User: The target is a histidine triad (HIT) family protein from Actinomycetota.

Target sequence: MDNDCPFCAIIEGTAPALIVAETADTVAFLDRRPVFKGHTLVVPREHVVTLPELPERLLAPYFASVQGITRAITAGLGAQGTFVAVNNVVSQSVAHLHTHVVPRTKGDGLRGFFWPRTKYADGEAEQYAERIHAAL

Starting nanobody, numbered sequentially along the chain: QVQLVESGGGMVQPGGSLRLSCAASGFSMKYYPMSWVRRAPGKGPEWVSTIIRNGIKTDYADSVKGRFTISRDNAKNTLYLQMNSLKPEDTALYYCAKESYQNPDELAYWGQGTQVTVSS

The predicted pose of the binder on its target:
Amino acid sequence: MDNDCPFCAIIEGTAPALIVAETADTVAFLDRRPVFKGHTLVVPREHVVTLPELPERLLAPYFASVQGITRAITAGLGAQGTFVAVNNVVSQSVAHLHTHVVPRTKGDGLRGFFWPRTKYADGEAEQYAERIHAAL
Amino acid sequence: QVQLVESGGGMVQPGGSLRLSCAASGFSMKYYPMSWVRRAPGKGPEWVSTIIRNGIKTDYADSVKGRFTISRDNAKNTLYLQMNSLKPEDTALYYCAKESYQNPDELAYWGQGTQVTVSS
């Protein structure tokens, strides 16, 4: 029956949302709990859960919308740049594909948001590269 | 701050028509689904109708379906309720309402209401 997805409700217009852009295939709206003011979510209208599941026909219109939002945030908010990210499964709070577009400025404090760093053992990096390539 | 001001009520005979308006200020209506709710004397609130943000889809309580039409003009920040074939049981104080941005599905803001009285 009705999907309990909060982003589907926003797409359908049954929930309030600060819509910043709409296309035939996508909706972009403000995150209610922004990392920085202007933090925007870009979602496909179709209920697709993760990026690997996004149909090929939607790749171009979806990422064109993401690109458009990055440009609008820089031009409209005066941001120096953007952080763009998708969480697939892990840390994905809503099971509807959404790309975070977060305004950035020097010294804004996002530095601690980066992943911990690790090191490869001798030969290990080549093995990871080969395994990823083989799975394409 | 957020204000919703209903108007257009009045006294009308059974079978008559009225058009209610709700002027919104302090927020942009285009970001919200909007609703009409009514209260008959001595009774609790009754949901009447809801319209989605862009106005394409509407929903109605069974008691008014086919007689009432909700609409919106986002450019004028105004919500409407066209009420036709009015019955004595439609007598009530009519409010427009919007959901909270922070807590969707809660009708957090109501106007002062406009009185509709249907009697011979």
């Amino acid at each position: 029956m009705d999907n309990d997805c909060p982003f589907c409700a926003i797409i359908e217009g049954t929930a309030p949302a600060l819509i910043v852009a709409e296309t035939a295939d996508t909706v972009a709206f403000l995150d209610r709990r922004p990392v920085f003011k202007g933090h925007t979510l870009v979602v496909p209208r179709e209920h697709v859960v993760t990026l690997p599941e996004l149909p090929e026909r939607l790749l171009a219109p979806y990422f064109a919308s993401v690109q458009g939002i990055t440009r609008a945030i820089t031009a409209g908010l005066g941001a120096q740049g953007t952080f763009v990210a998708v969480n697939n499964v892990v840390s994905q709070s809503v099971a509807h594909l959404h790309t975070h577009v977060v305004p950035r400025t020097k010294g804004d404090g996002l530095r601690g948001f980066f992943w911990p760093r690790t090191k490869y053992a001798d030969g290990e990096a080549e093995q990871y590269a080969e395994r990823i390539h083989a799975a394409l | 701050q957020v204000q919703l001001v209903e108007s257009g009520g009045g006294m009308v005979q059974p079978g008559g028509s009225l058009r209610l308006s709700c002027a919104a200020s302090g927020f942009s209506m285009k970001y919200y689904p909007m609703s009409w709710v009514r209260r008959a004397p001595g009774k609790g609130p009754e949901w009447v109708s809801t319209i989605i943000r862009n106005g394409i889809k509407t929903d109605y309580a069974d008691s008014v379906k086919g007689r009432f039409t909700i609409s919106r003009d986002n450019a004028k920040n105004t919500l409407y309720l066209q009420m036709n074939s009015l019955k004595p049981e439609d007598t009530a104080l009519y409010y427009c309402a919007k959901e909270s941005y922070q807590n969707p599905d809660e009708l957090a803001y109501w106007g002062q209401g406009t009185q509709v009285t249907v009697s011979s």

Model: All structures and binding changes described here are computational predictions, not experimental observations.

User: The first design is E99W, in the binder's CDR3, where E99 rests against target P16. Does it cost us anything in binding?

Model: No cost; predicted binding holds. W99 also rests against target P16 and finds no new partner, which may be why the larger side chain adds nothing. The starting design remains the reference.

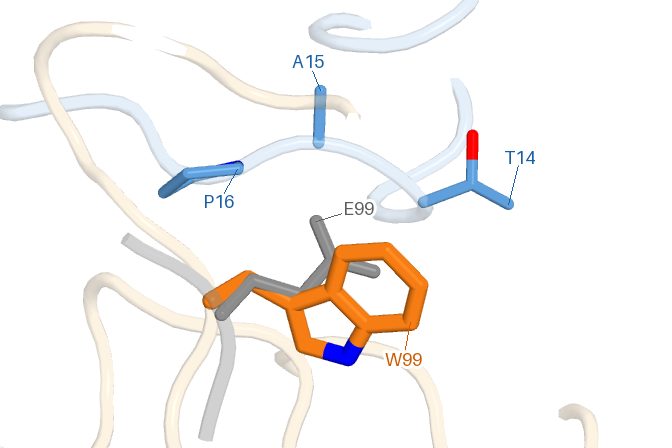
E99W near target T14, A15 and P16, with the old side chain in gray, the new one in orange and target residues in blue. Dashes in these pictures mark polar contacts in a single prediction; the description keeps to bonds found in a majority of the models.

User: In CDR1, binder Y31 lies against target A17 and L18, and its backbone hydrogen-bonds to that of A17. Is Y31I harmful or helpful to the complex?

Model: Harmful, by the prediction, so Y31 stays. The variant cannot be placed reliably, leaving its contacts unknown. A short, branched isoleucine may cover this nonpolar patch less well than a flat ring.

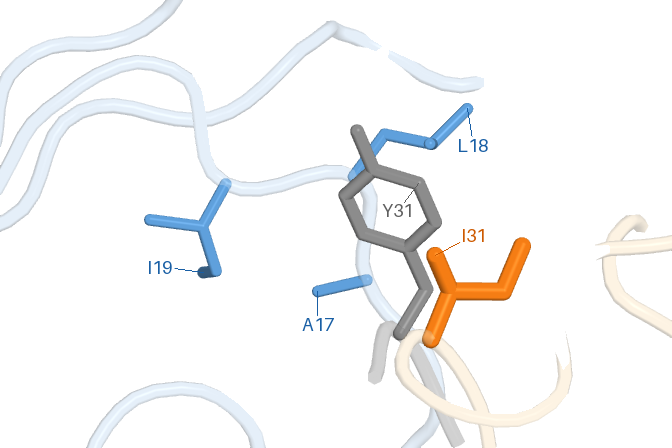
Y31I beside target A17, L18 and I19.

User: In CDR2, binder I52 touches target G13 and T14. Binder R53 hydrogen-bonds to the target backbone at I10 and A15, pairs its own backbone with that of G13, and contacts G13 and I19. Classify I52H+R53L as affinity-enhancing, affinity-reducing or neutral.

Model: Strongly affinity-reducing in the prediction, and neither edit is kept. No dependable structure emerges. Leucine cannot make arginine's side-chain hydrogen bonds, a plausible cause, though the histidine may contribute.

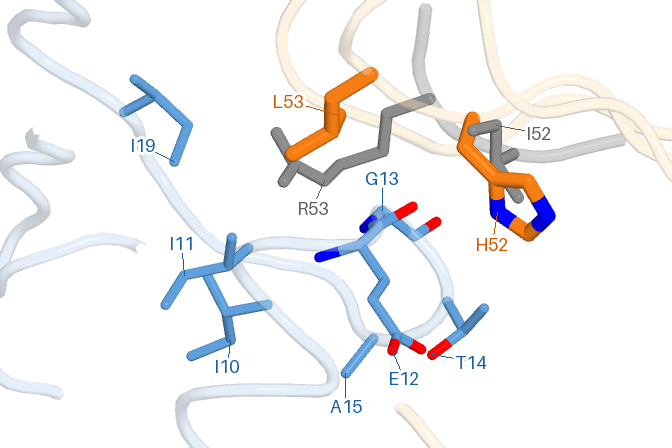
I52H+R53L with the target stretch from I10 to A15, and I19.

User: R53Q changes only the arginine that reaches the target backbone at I10 and A15. Does this variant bind less well than the reference?

Model: Yes, it is predicted to bind far less well, so R53 stays. The new contacts are uncertain. Glutamine can donate hydrogen bonds but is shorter and uncharged, which suggests that the target's backbone carbonyls favor arginine's reach and positive charge.

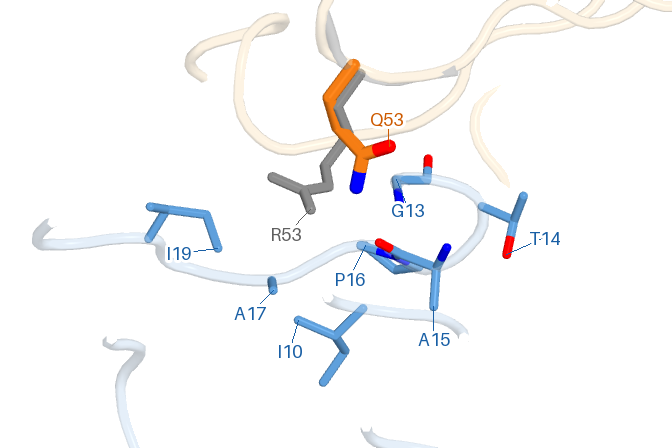
R53Q laid onto the earlier design's pose, near target I10, G13, A15 and I19.

User: Binder Y101, in CDR3, leans on target L18 and R32. Does Y101A cost us any binding?

Model: Yes, predicted binding drops, and the reference is unchanged. How the variant sits is unclear, but a methyl group probably cannot span the leucine and arginine side chains that the ring touches.

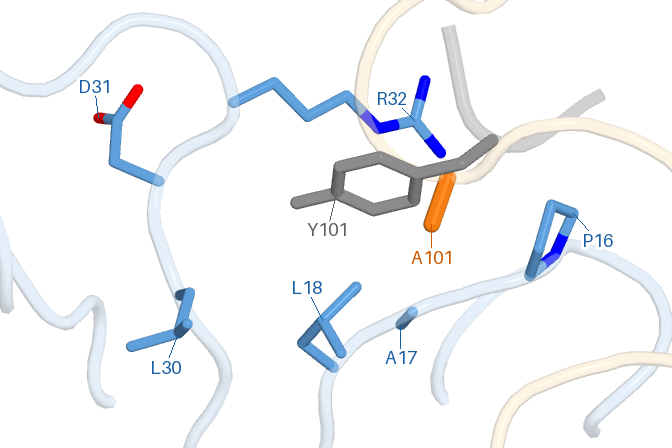
Y101A with target P16, L18, L30 and R32.

User: Y31F+R53G alters the binder's ring beside target A17 and L18, and its arginine bonded to target I10 and A15. Is the pair harmful or helpful?

Model: Very harmful, as modelled, and both edits are dropped. There is no trustworthy pose to inspect. Phenylalanine lacks only the hydroxyl, whereas glycine removes the whole side chain, so R53G is the likelier cause, though this design cannot separate them.

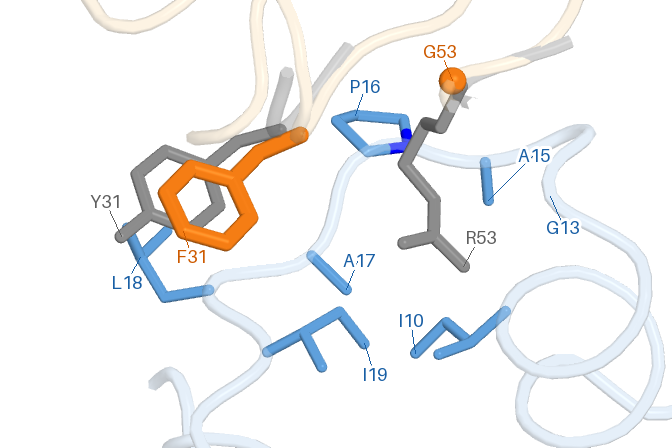
Y31F+R53G laid onto the earlier design's pose, near target I10, A15, A17 and L18.

User: Back at the binder tyrosine that meets target L18 and R32, classify Y101W as affinity-enhancing, affinity-reducing or neutral.

Model: Affinity-enhancing, according to the prediction. W101 keeps target L18 and R32 and also reaches P16 and L30. The broader indole probably covers more of this largely nonpolar surface, and aromatic rings often sit well against arginine. This design becomes the reference.

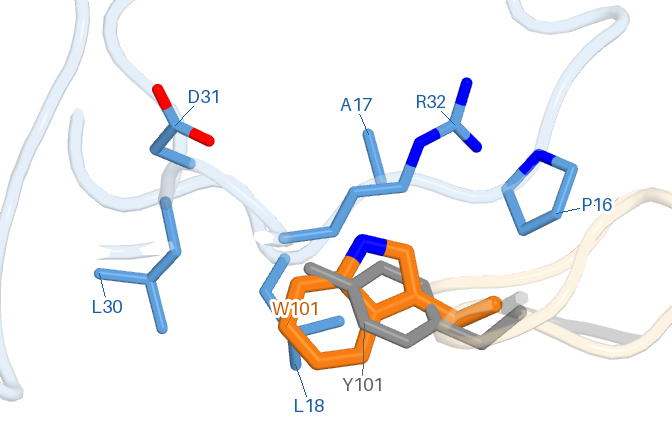
Y101W among target P16, L18, L30 and R32.

User: Binder Y32, in CDR1, touches target P16, while binder R53 bonds to the target backbone at I10, G13 and A15. Does Y32M+R53M bind less well than the new reference?

Model: Yes, computed binding is much weaker, so neither edit carries forward. The interface is unresolved. Methionine is long but lacks arginine's charge and hydrogen-bond donors, which could be enough to explain the loss. The effect of Y32M alone is unknown.

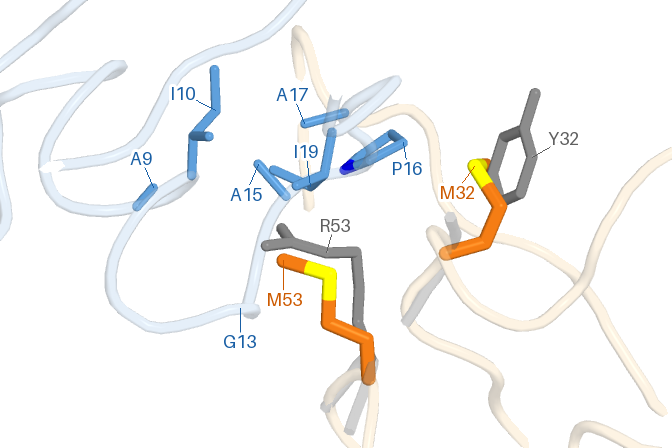
Y32M+R53M laid onto the earlier design's pose, near target I10, G13, A15 and P16.

User: Binder W101 contacts target P16, L18, L30 and R32. Does W101K cost us anything?

Model: Yes, a great deal of predicted binding is lost, and W101 stays. The lysine has no reliable placement. It presumably offers too little nonpolar surface, and it may bring a positive charge close to target R32.

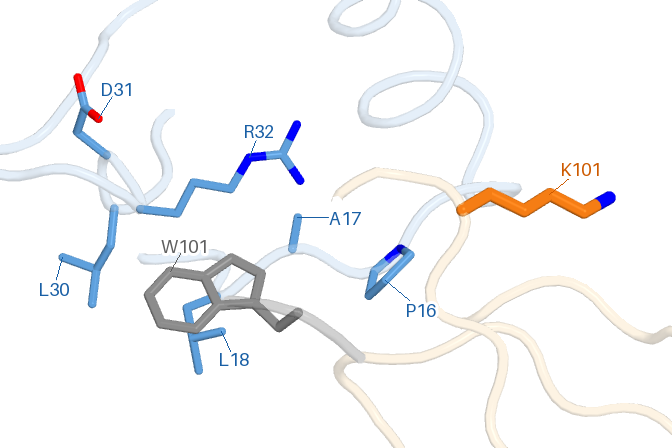
W101K laid onto the earlier design's pose, with target P16, L18, L30 and R32.

User: Binder Y31 sits against target A17 and L18, and binder E99 against target P16. Is Y31M+E99D harmful or helpful?

Model: Very harmful in the prediction, so the reference stands. The contacts cannot be read with confidence. Losing the ring at binder position 31 would fit the Y31I result, but the shorter aspartate may also play a part.

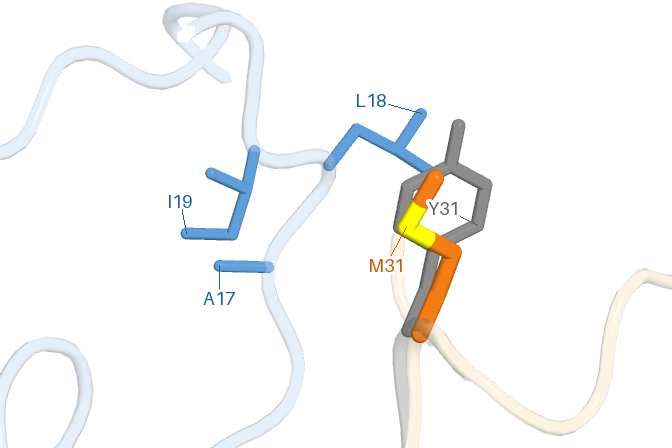
The Y31M edit beside target A17, L18 and I19.

User: On either side of binder W101, S100 only grazes target P16, and Q102 hydrogen-bonds to the backbone of target R32. Classify S100T+Q102L as affinity-enhancing, affinity-reducing or neutral.

Model: It is predicted to be sharply affinity-reducing and is set aside. Although the pose is uncertain, a leucine side chain cannot supply glutamine's hydrogen bond, and a branched threonine might distort the loop that presents W101. Either edit, or both, could be responsible.

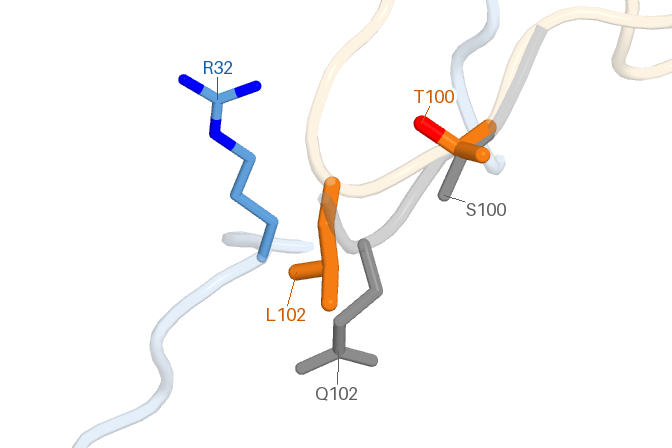
S100T+Q102L with target R32.

User: Binder P33, in CDR1, nestles against target T14, A15 and P16. Does P33A bind less well than the reference?

Model: Yes, it is expected to bind far less well, so P33 is retained. No clear arrangement is predicted. Proline's ring probably fits closely against this target loop while also stiffening CDR1, and alanine would do both less well.

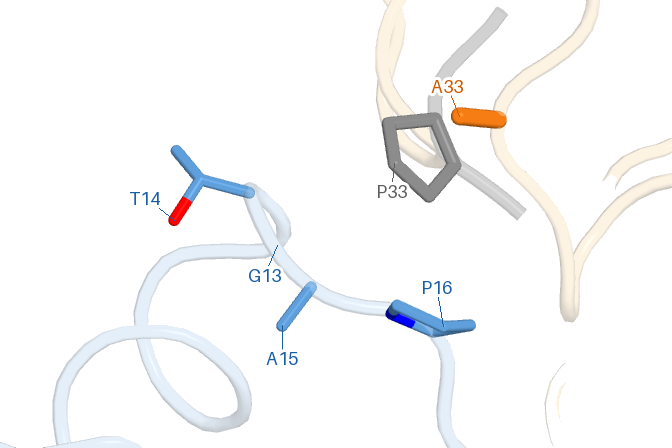
P33A against target G13, T14, A15 and P16.

User: P33T+R53S replaces that same proline, which meets target T14 to P16, and the binder arginine bonded to target I10 and A15. Does it cost us binding?

Model: Yes, modelled binding falls steeply, and the reference is unchanged. The new contacts are unknown. Both positions are sensitive to single edits, so these small polar side chains may sacrifice both the proline's fit and the arginine's reach.

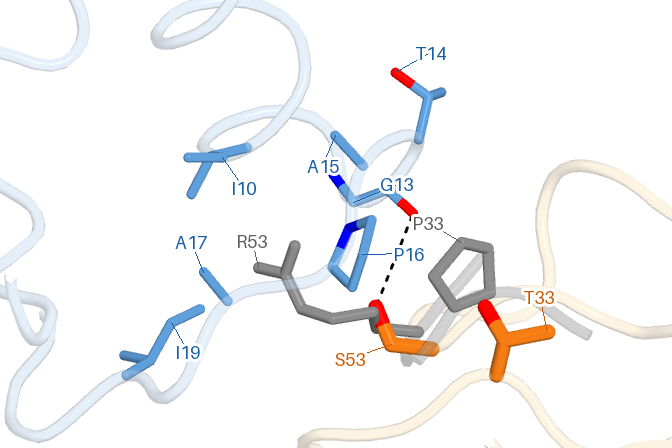
P33T+R53S near target I10, G13, T14, A15 and P16.

User: Binder I52 touches target G13 and T14, and binder E99 touches target P16. Is I52G+E99R harmful or helpful?

Model: Helpful, by the prediction. G52 only brushes target G13, while R99 keeps the P16 contact and hydrogen-bonds to the backbone of target T14. Elsewhere, binder K57 settles against target T14, and binder R53 gains a salt bridge with target E22 but loses its bond to A15.

Glycine may give the target loop room to settle, and arginine may suit its carbonyls better than glutamate does, but neither edit can be credited alone. Both join W101 in the new reference.

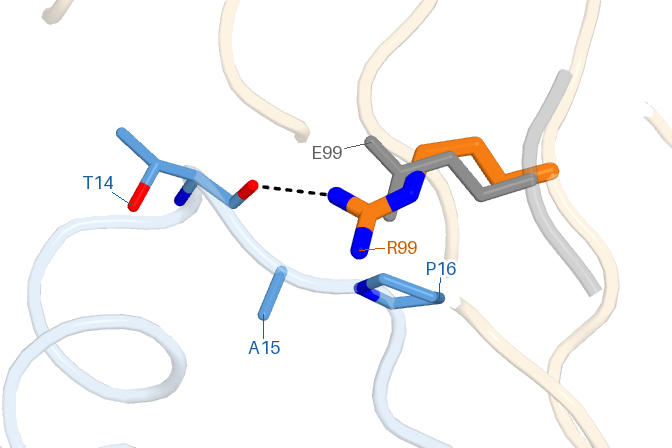
The E99R edit near target T14, A15 and P16.

User: Binder R99 now bonds to target T14 and touches P16, while binder A108, also in CDR3, has no consistent target contact. Classify R99T+A108D as affinity-enhancing, affinity-reducing or neutral.

Model: Affinity-enhancing, as computed, and this design becomes the reference. T99 still touches target P16 but makes no bond to T14, and D108 has no consistent contact either. Binder R53 regains its hydrogen bond to target A15 and adds contact with P16, giving up the E22 salt bridge.

The T14 bond and the salt bridge therefore seem dispensable. A compact threonine may let the target loop sit better against binder R53, but the edits are not tested apart, and the contacts do not explain any role for D108.

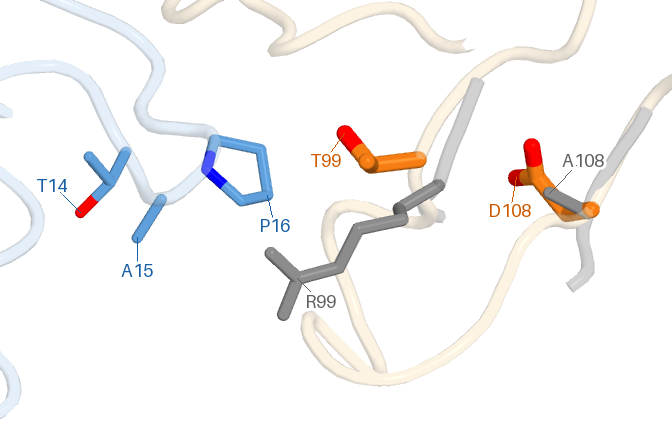
R99T+A108D with target T14, A15 and P16.

User: In this reference, binder Y31 lies along target A17, L18 and I19, with its backbone bonded to that of A17. Does Y31K bind less well?

Model: Yes, far less well in the prediction, so Y31 stays. K31 keeps the backbone bond and touches target L18, but no longer lies against A17 or I19. Binder R53 also loses target I19, although binder W101 picks up contact with target P16 and A17. Since the backbone bond survives, the loss probably reflects poorer coverage of the nonpolar patch.

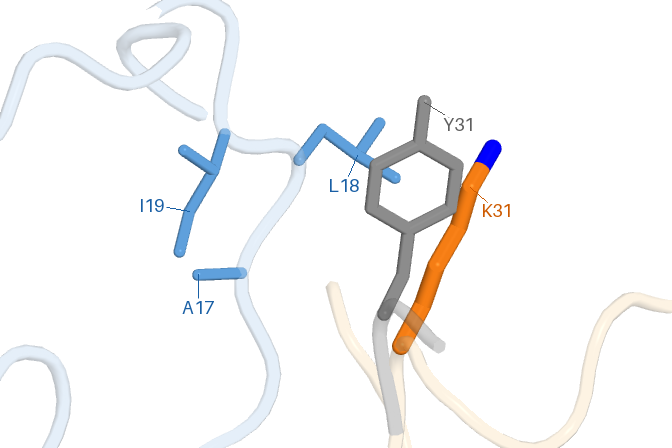
Y31K beside target A17, L18 and I19.

User: Which design is best overall?

Model: The one carrying I52G+E99T+Y101W+A108D relative to the start. It is predicted to bind far better than the starting nanobody, and its interface is modelled with confidence.

Its sequence: QVQLVESGGGMVQPGGSLRLSCAASGFSMKYYPMSWVRRAPGKGPEWVSTIGRNGIKTDYADSVKGRFTISRDNAKNTLYLQMNSLKPEDTALYYCAKTSWQNPDELDYWGQGTQVTVSS

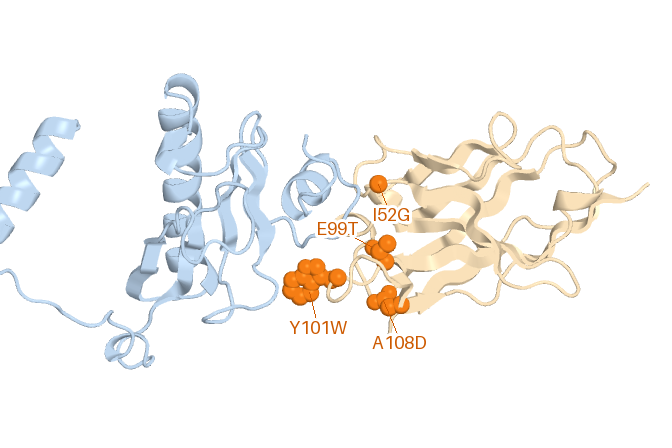
The whole final complex, with the target in pale blue, the binder in pale orange and side chains that differ from the start as orange spheres.

User: What does this target want from a binder?

Model: The predictions favor hydrogen bonds to the target's exposed backbone between I10 and A17, together with rings covering the nonpolar surface around P16 and L18. Binder positions 31, 33, 53 and 101 carry the interface. They favor tyrosine at 31 over target A17 to I19, proline at 33 against target T14 to P16, arginine at 53 reaching the backbone of target I10 and A15, and a large aromatic at 101 against target L18 and R32, with tryptophan ahead of tyrosine.

Binder Y32, K57 and P104 add supporting contacts, and S100 and Q102 seem worth keeping, though none of these is edited alone. There is more freedom at 52 and 99, where the best design has glycine and threonine, with D108 alongside, but their separate contributions are unknown.

The predictions argue against replacing R53, even with a polar or long neutral side chain, against removing P33, and against trading the rings at 31 or 101 for smaller aliphatic residues or, above all, for lysine.